An arginine on one strand of the UPF0145 protein QR90_03975 places a positive charge beside a helical surface rich in leucine. This protein is the target, and the design set against it is a minibinder of 78 residues. All structures and binding effects described here are computed, and none has been measured.

Target sequence: MMITTTNELEGHRVTRPLGVVRGLTVRSRSVLGNLGASLQTILGGNITLYTELAEKARQEAFDLMVQHAQERGANAILAMRYDANEITDGVTEVLAYGTAVVVEPR

Starting binder: SRMARKLRGVVEAMRPYLPRDVHDSVARALEEALAGGDSLATIEAKLLRALEPLRSRDPIDYGIMRDTIEVSAEVLAN

Predicted starting complex, target first:
Amino acid sequence: MMITTTNELEGHRVTRPLGVVRGLTVRSRSVLGNLGASLQTILGGNITLYTELAEKARQEAFDLMVQHAQERGANAILAMRYDANEITDGVTEVLAYGTAVVVEPR
Amino acid sequence: SRMARKLRGVVEAMRPYLPRDVHDSVARALEEALAGGDSLATIEAKLLRALEPLRSRDPIDYGIMRDTIEVSAEVLAN
Repeated sequence: MMITTTNELEGHRVTRPLGVVRGLTVRSRSVLGNLGASLQTILGGNITLYTELAEKARQEAFDLMVQHAQERGANAILAMRYDANEITDGVTEVLAYGTAVVVEPR
Repeated sequence: SRMARKLRGVVEAMRPYLPRDVHDSVARALEEALAGGDSLATIEAKLLRALEPLRSRDPIDYGIMRDTIEVSAEVLAN
């Protein structure tokens, strides 16, 4: 699966547009923050465990988007974006989305 | 061992966010795996299996707890 944030994939042409694909994860900010702080104390080290937990959430959303594109028969995703929104007090979504397409080399 | 102490700490830190029965299962899985001399990878797999009942009950907290176990195992492996 070729993925880009641009509206075109360099050296390729779109042969079939397949529509919007997306992946979504939902997280409690307080639970994520509290566990991240606790892990930092317990495990130690120079790595910020908040960042590692946040990356897991983004990776899950990304993987779900790729799965959605694969189910539609895409070989590429264009105009890929991440977004994050508070859907209720203290609960956020992490969204990955883009335009699923079939491309061929030019 | 240092790894065992840290894993117990991680499981204890999860306690406020888990139903009692789920936390008890995760804690029991940890102690059984430690007593059996299981590798870190096997311990991780057993903890994730013990967590599985949370998936349908609280999908939001399930995701965070799964990620907590996975990140902890990754840090302890290095």

The arginine is the target's Arg27. Its charged neighbors, Glu52, Lys56 and Glu60, lie in a helix, while Val31, Leu32, Leu35, Leu39, Ile42, Leu43, Leu49 and Leu53 form the nonpolar surface. The binder presents its first and fourth helices to this site. Each mutant carries one substitution in the running best, initially the starting binder, and is compared with it.

The I64F mutant is less likely to bind, by the model. Ile64, on the binder's fourth helix, rests against the target's Arg27, Val31 and Leu32. Phenylalanine keeps these partners and also reaches Leu53, so the added contact brings no benefit. A rigid aromatic ring may be too bulky for this spot.

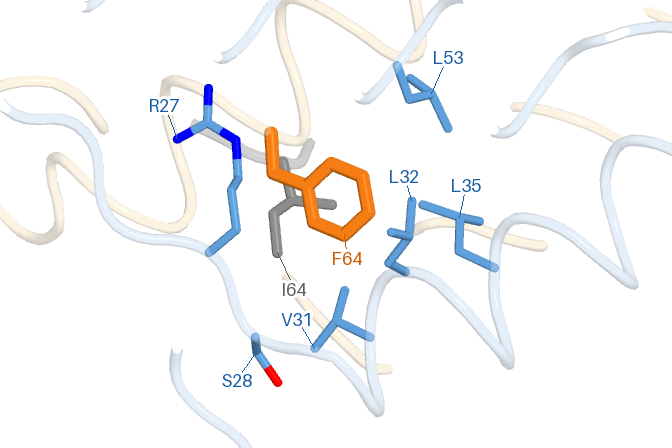
I64F is shown with the old side chain in gray, the new one in orange, and target residues including Arg27, Val31, Leu32 and Leu53 in blue. Here and below, any dashes link polar atoms that lie close in one sampled model; a bond that most other predictions lack is treated as absent in the text.

G9A, on the first helix, leaves predicted affinity about the same. The binder's Gly9 only grazes the target's Ile42, whereas alanine settles against it. Next door, the binder's Val10 trades the target's Leu43 for Ile42, so the gains and the loss may cancel. Glycine stays.

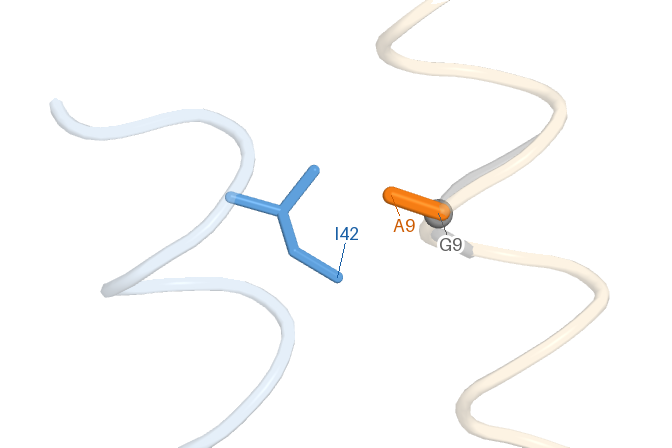
G9A is shown beside the target's Ile42.

With D61I, the mutant is level with the running best by the score. Asp61 of the fourth helix brushes the target's Val31, and isoleucine makes fuller contact. Pairing nonpolar side chains is usually favorable, but this pair seems to contribute little, and the substitution is not kept.

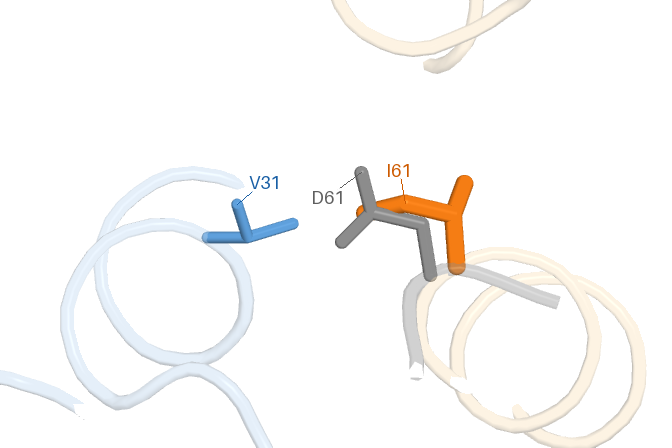
D61I is shown beside the target's Val31.

Predicted affinity decreases sharply with D67F. The binder's Asp67 forms a salt bridge with the target's Arg27 and lies against Lys56. With phenylalanine, the model cannot place the binder reliably, so there are no new contacts to interpret. Losing a negative charge between positive residues is a likely cause, perhaps compounded by the ring's bulk.

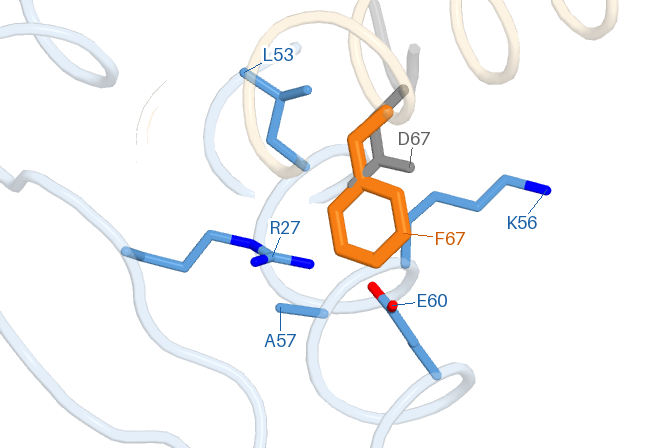
D67F is shown with the target's Arg27, Leu53, Lys56, Ala57 and Glu60.

The R66Y mutant is inferior by the score. The binder's Arg66 forms a salt bridge with the target's Glu60, although it also sits near the positive Arg27. Tyrosine finds no lasting partner on the target. A new bridge between the binder's Glu74 and the target's Lys56 does not make up the difference, which suggests that the attraction to Glu60 outweighs the repulsion from Arg27.

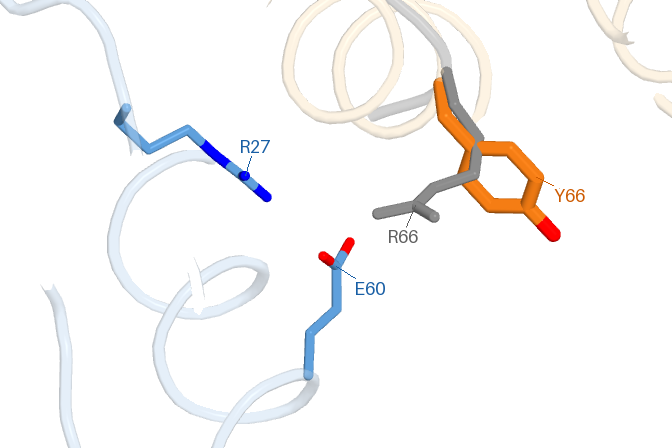
R66Y is shown with the target's Arg27 and Glu60.

T68G makes the design more likely to bind, by the model. Thr68 of the fourth helix presses against the target's Leu39, whereas glycine lies only in light contact with Leu35, Leu39 and Leu53. The binder's Glu74 gains its bridge to the target's Lys56, and its Tyr17 leaves the target's Leu35. Glycine usually destabilizes a helix, but removing the side chain here may let the helix sit more comfortably against the leucines. This mutant becomes the running best.

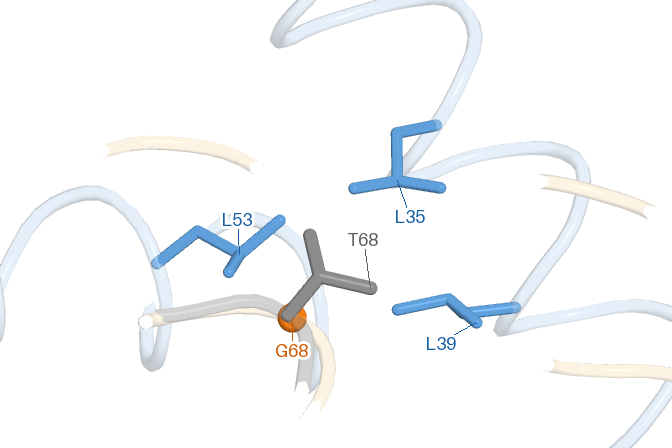
T68G is shown with the target's Leu35, Leu39 and Leu53.

For V71L, predicted affinity increases. Val71, one turn further along the binder's helix, meets the target's Glu52, Leu53 and Lys56. The longer leucine retains them and extends to Leu49, while the binder's Lys6 picks up the target's Ile42. Leucine probably fills nonpolar space that valine cannot reach, and it also suits a helix better. It joins Gly68 in the running best.

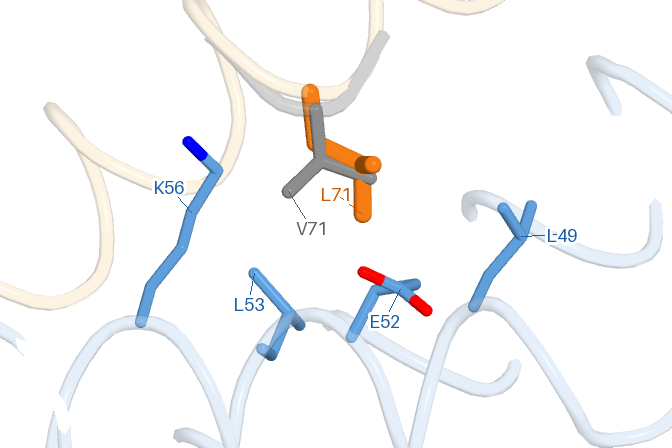
V71L is shown with the target's Leu49, Glu52, Leu53 and Lys56.

The I64T mutant is superior by the score. Threonine preserves isoleucine's contacts with the target's Val31 and Leu32 but withdraws from Arg27. Taken with the phenylalanine result, this suggests that a compact side chain suits the position, possibly because it leaves room for the arginine. The running best now carries Thr64, Gly68 and Leu71.

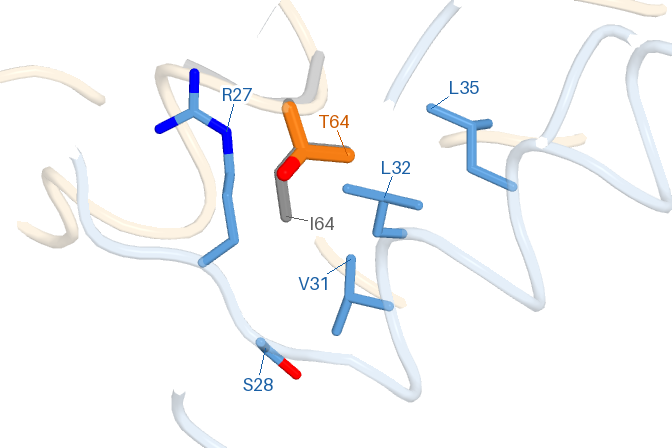
I64T is shown with the target's Arg27, Ser28, Val31, Leu32 and Leu35.

Predicted affinity decreases with A13M. Ala13, on the binder's first helix, skims the target's Leu35, Ser38 and Ile42, and methionine engages them fully. The binder's Tyr17 gains a hydrogen bond to the target's Asn34 and its Thr64 reaches Leu35, while its Lys6 loses Ile42. These mostly added contacts do not explain the decline, though the long side chain may crowd the interface. Alanine stays.

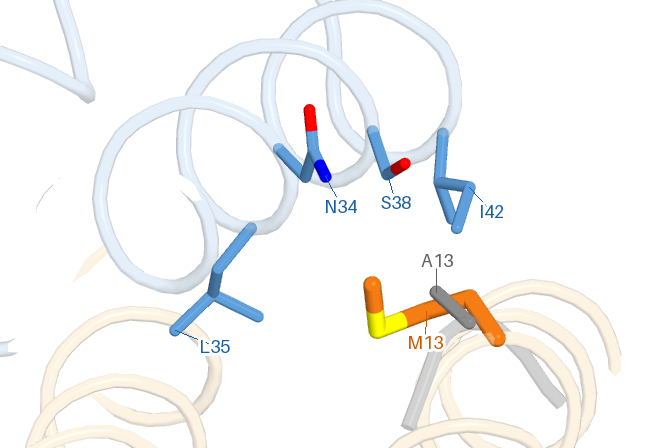
A13M is shown with the target's Asn34, Leu35, Ser38 and Ile42.

The A13S mutant is about as likely to bind as the running best, by the model. Serine keeps alanine's glancing contacts with the target's Leu35, Ser38 and Ile42, and comes just within reach of Leu39. Size appears to matter more than polarity here, but serine offers no advantage and is not adopted.

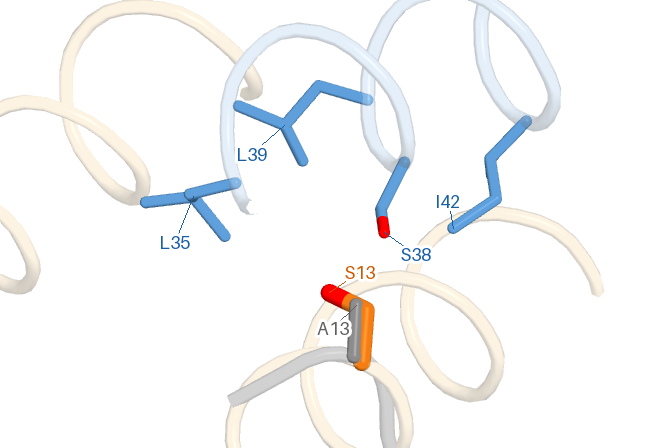
A13S is shown with the target's Leu35, Ser38, Leu39 and Ile42.

K6R makes no real difference to predicted affinity. On the binder's first helix, lysine and arginine both lie against the target's Ile42 and Leu43. Each has a hydrocarbon stem beneath its charged tip, which may explain why either serves on this nonpolar patch. Lysine is retained.

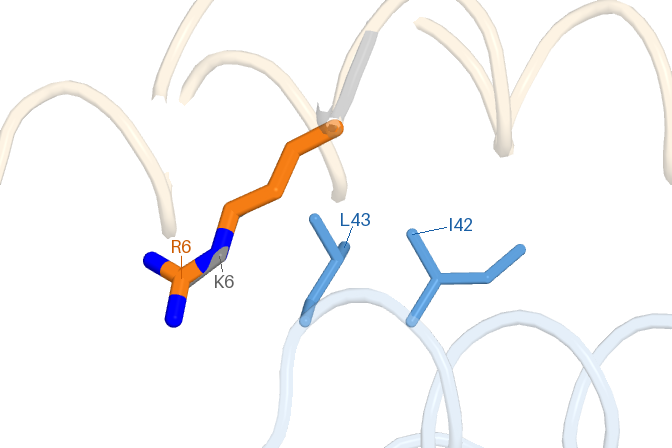
K6R is shown with the target's Ile42 and Leu43.

By the score, the E74Q mutant is comparable to the running best, which stays as it is. The binder's Glu74 forms a salt bridge with the target's Lys56, whereas neutral glutamine makes no consistent contact. The bridge seems dispensable, perhaps because the binder's Glu70 also pairs with that lysine.

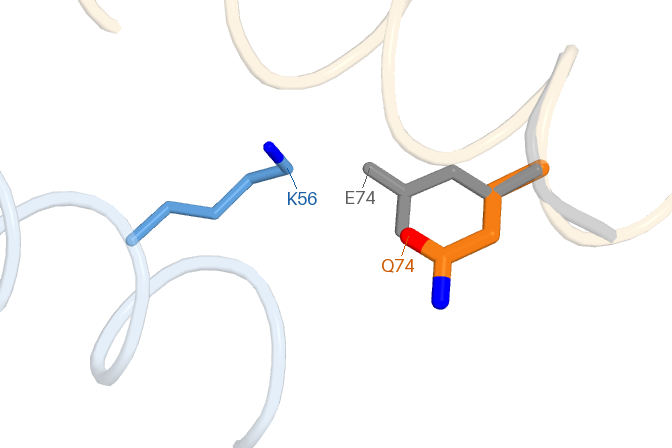
E74Q is shown beside the target's Lys56.

With D67S, the design is less likely to bind, by the model. Serine keeps the binder's contact with the target's Lys56 and removes an unfavorable approach of like charges at Glu60, but it gives up the salt bridge to Arg27. Since both a small and a large replacement do worse than aspartate, the charge itself probably matters.

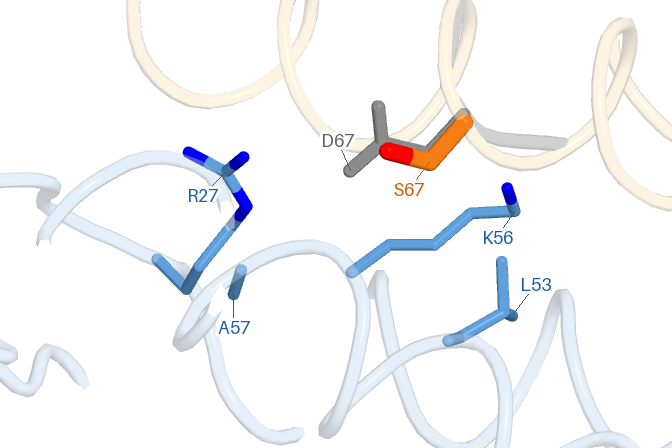
D67S is shown with the target's Arg27, Leu53, Lys56 and Ala57.

The R66H mutant is far inferior by the score. Histidine, shorter than arginine and mostly uncharged, loses the bridge to the target's Glu60 and holds no other contact. The binder's Lys6 also slips off the target's Ile42. As with tyrosine, the likely lesson is that this position needs a positive charge with enough reach to meet the glutamate.

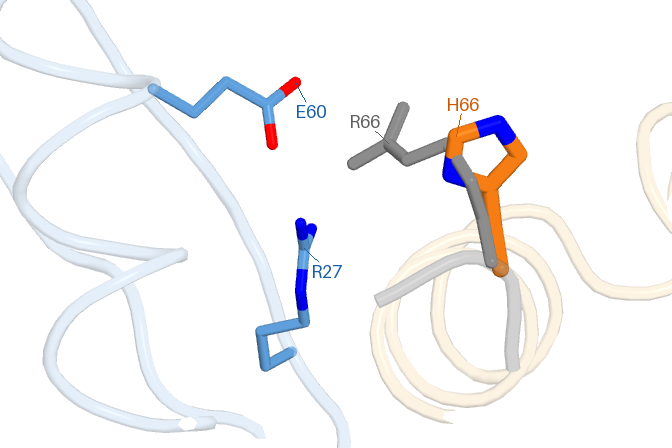
R66H is shown with the target's Arg27 and Glu60.

Predicted affinity is essentially unchanged by G9P. Proline turns glycine's faint touch on the target's Ile42 into a firm one, and the binder's Val10 reaches Ile42 too, but its Lys6 loses both Ile42 and Leu43. Contacts again seem to be redistributed without net gain. Proline also tends to disrupt helices, although no penalty is apparent here. Glycine remains.

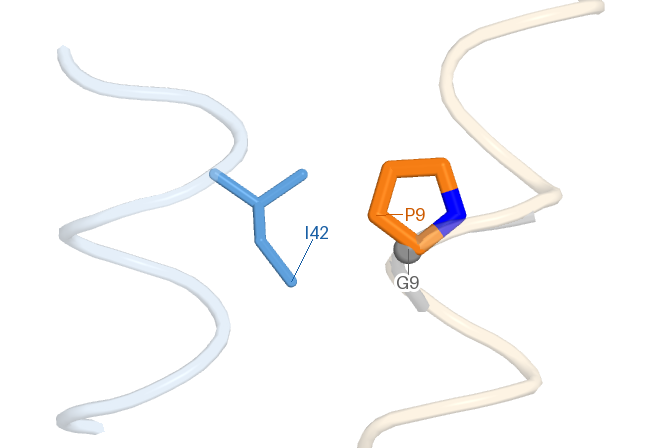
G9P is shown beside the target's Ile42.

The T64D mutant is much less likely to bind, by the model. The binder's Thr64 nestles against the target's Val31 and Leu32, but with aspartate no trustworthy arrangement of the complex emerges. Despite the nearby Arg27, a charge pressed against these nonpolar residues would probably be costly, because it must shed water. Small size alone does not appear sufficient at this position.

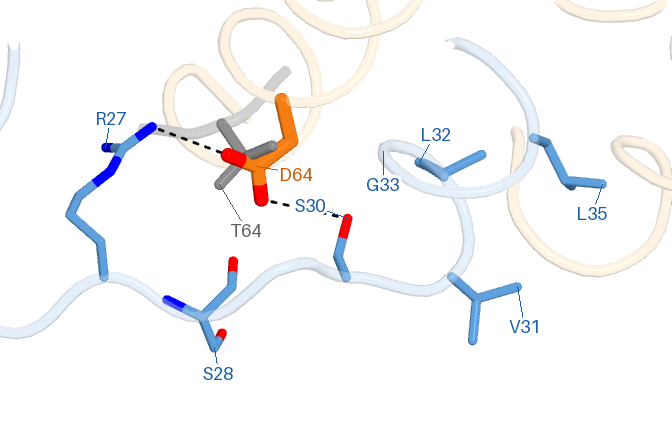
T64D is shown with target residues including Arg27, Ser28, Val31, Leu32 and Leu35.

The best design overall combines T68G, V71L and I64T, all on the fourth helix. It is far superior to the starting binder by the score, and its interface is predicted with confidence.

Final binder: SRMARKLRGVVEAMRPYLPRDVHDSVARALEEALAGGDSLATIEAKLLRALEPLRSRDPIDYGTMRDGIELSAEVLAN

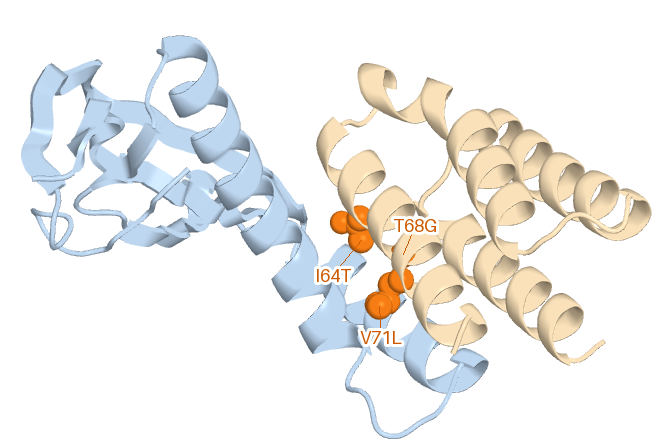
The final complex is shown with the target in pale blue, the binder in pale orange, and the side chains that differ from the start as orange spheres.

For this target, the predictions favor a fourth helix that combines complementary charges with carefully sized side chains. The binder's Asp67 supplies a negative charge to the target's Arg27, and its Arg66 a long positive side chain to the target's Glu60. Its Glu70 pairs with the target's Lys56, though that bridge is untested, and Glu74 can give up its charge. Facing the nonpolar surface, the preferred residues are a compact, uncharged threonine at binder position 64, glycine at 68, and a leucine at 71 that reaches the target's Leu49.

Around this core, the binder's Ile60, Met65, Val75 and Leu76, with Val10 and Tyr17 of the first helix, provide further packing whose importance is untested. Binder positions 6, 9 and 61 tolerate the substitutions tried, while 13 prefers a small side chain. The predictions argue against removing the charge at 66 or 67, placing an aromatic ring or a negative charge at 64, or adding bulk at 13 simply because it creates more contact.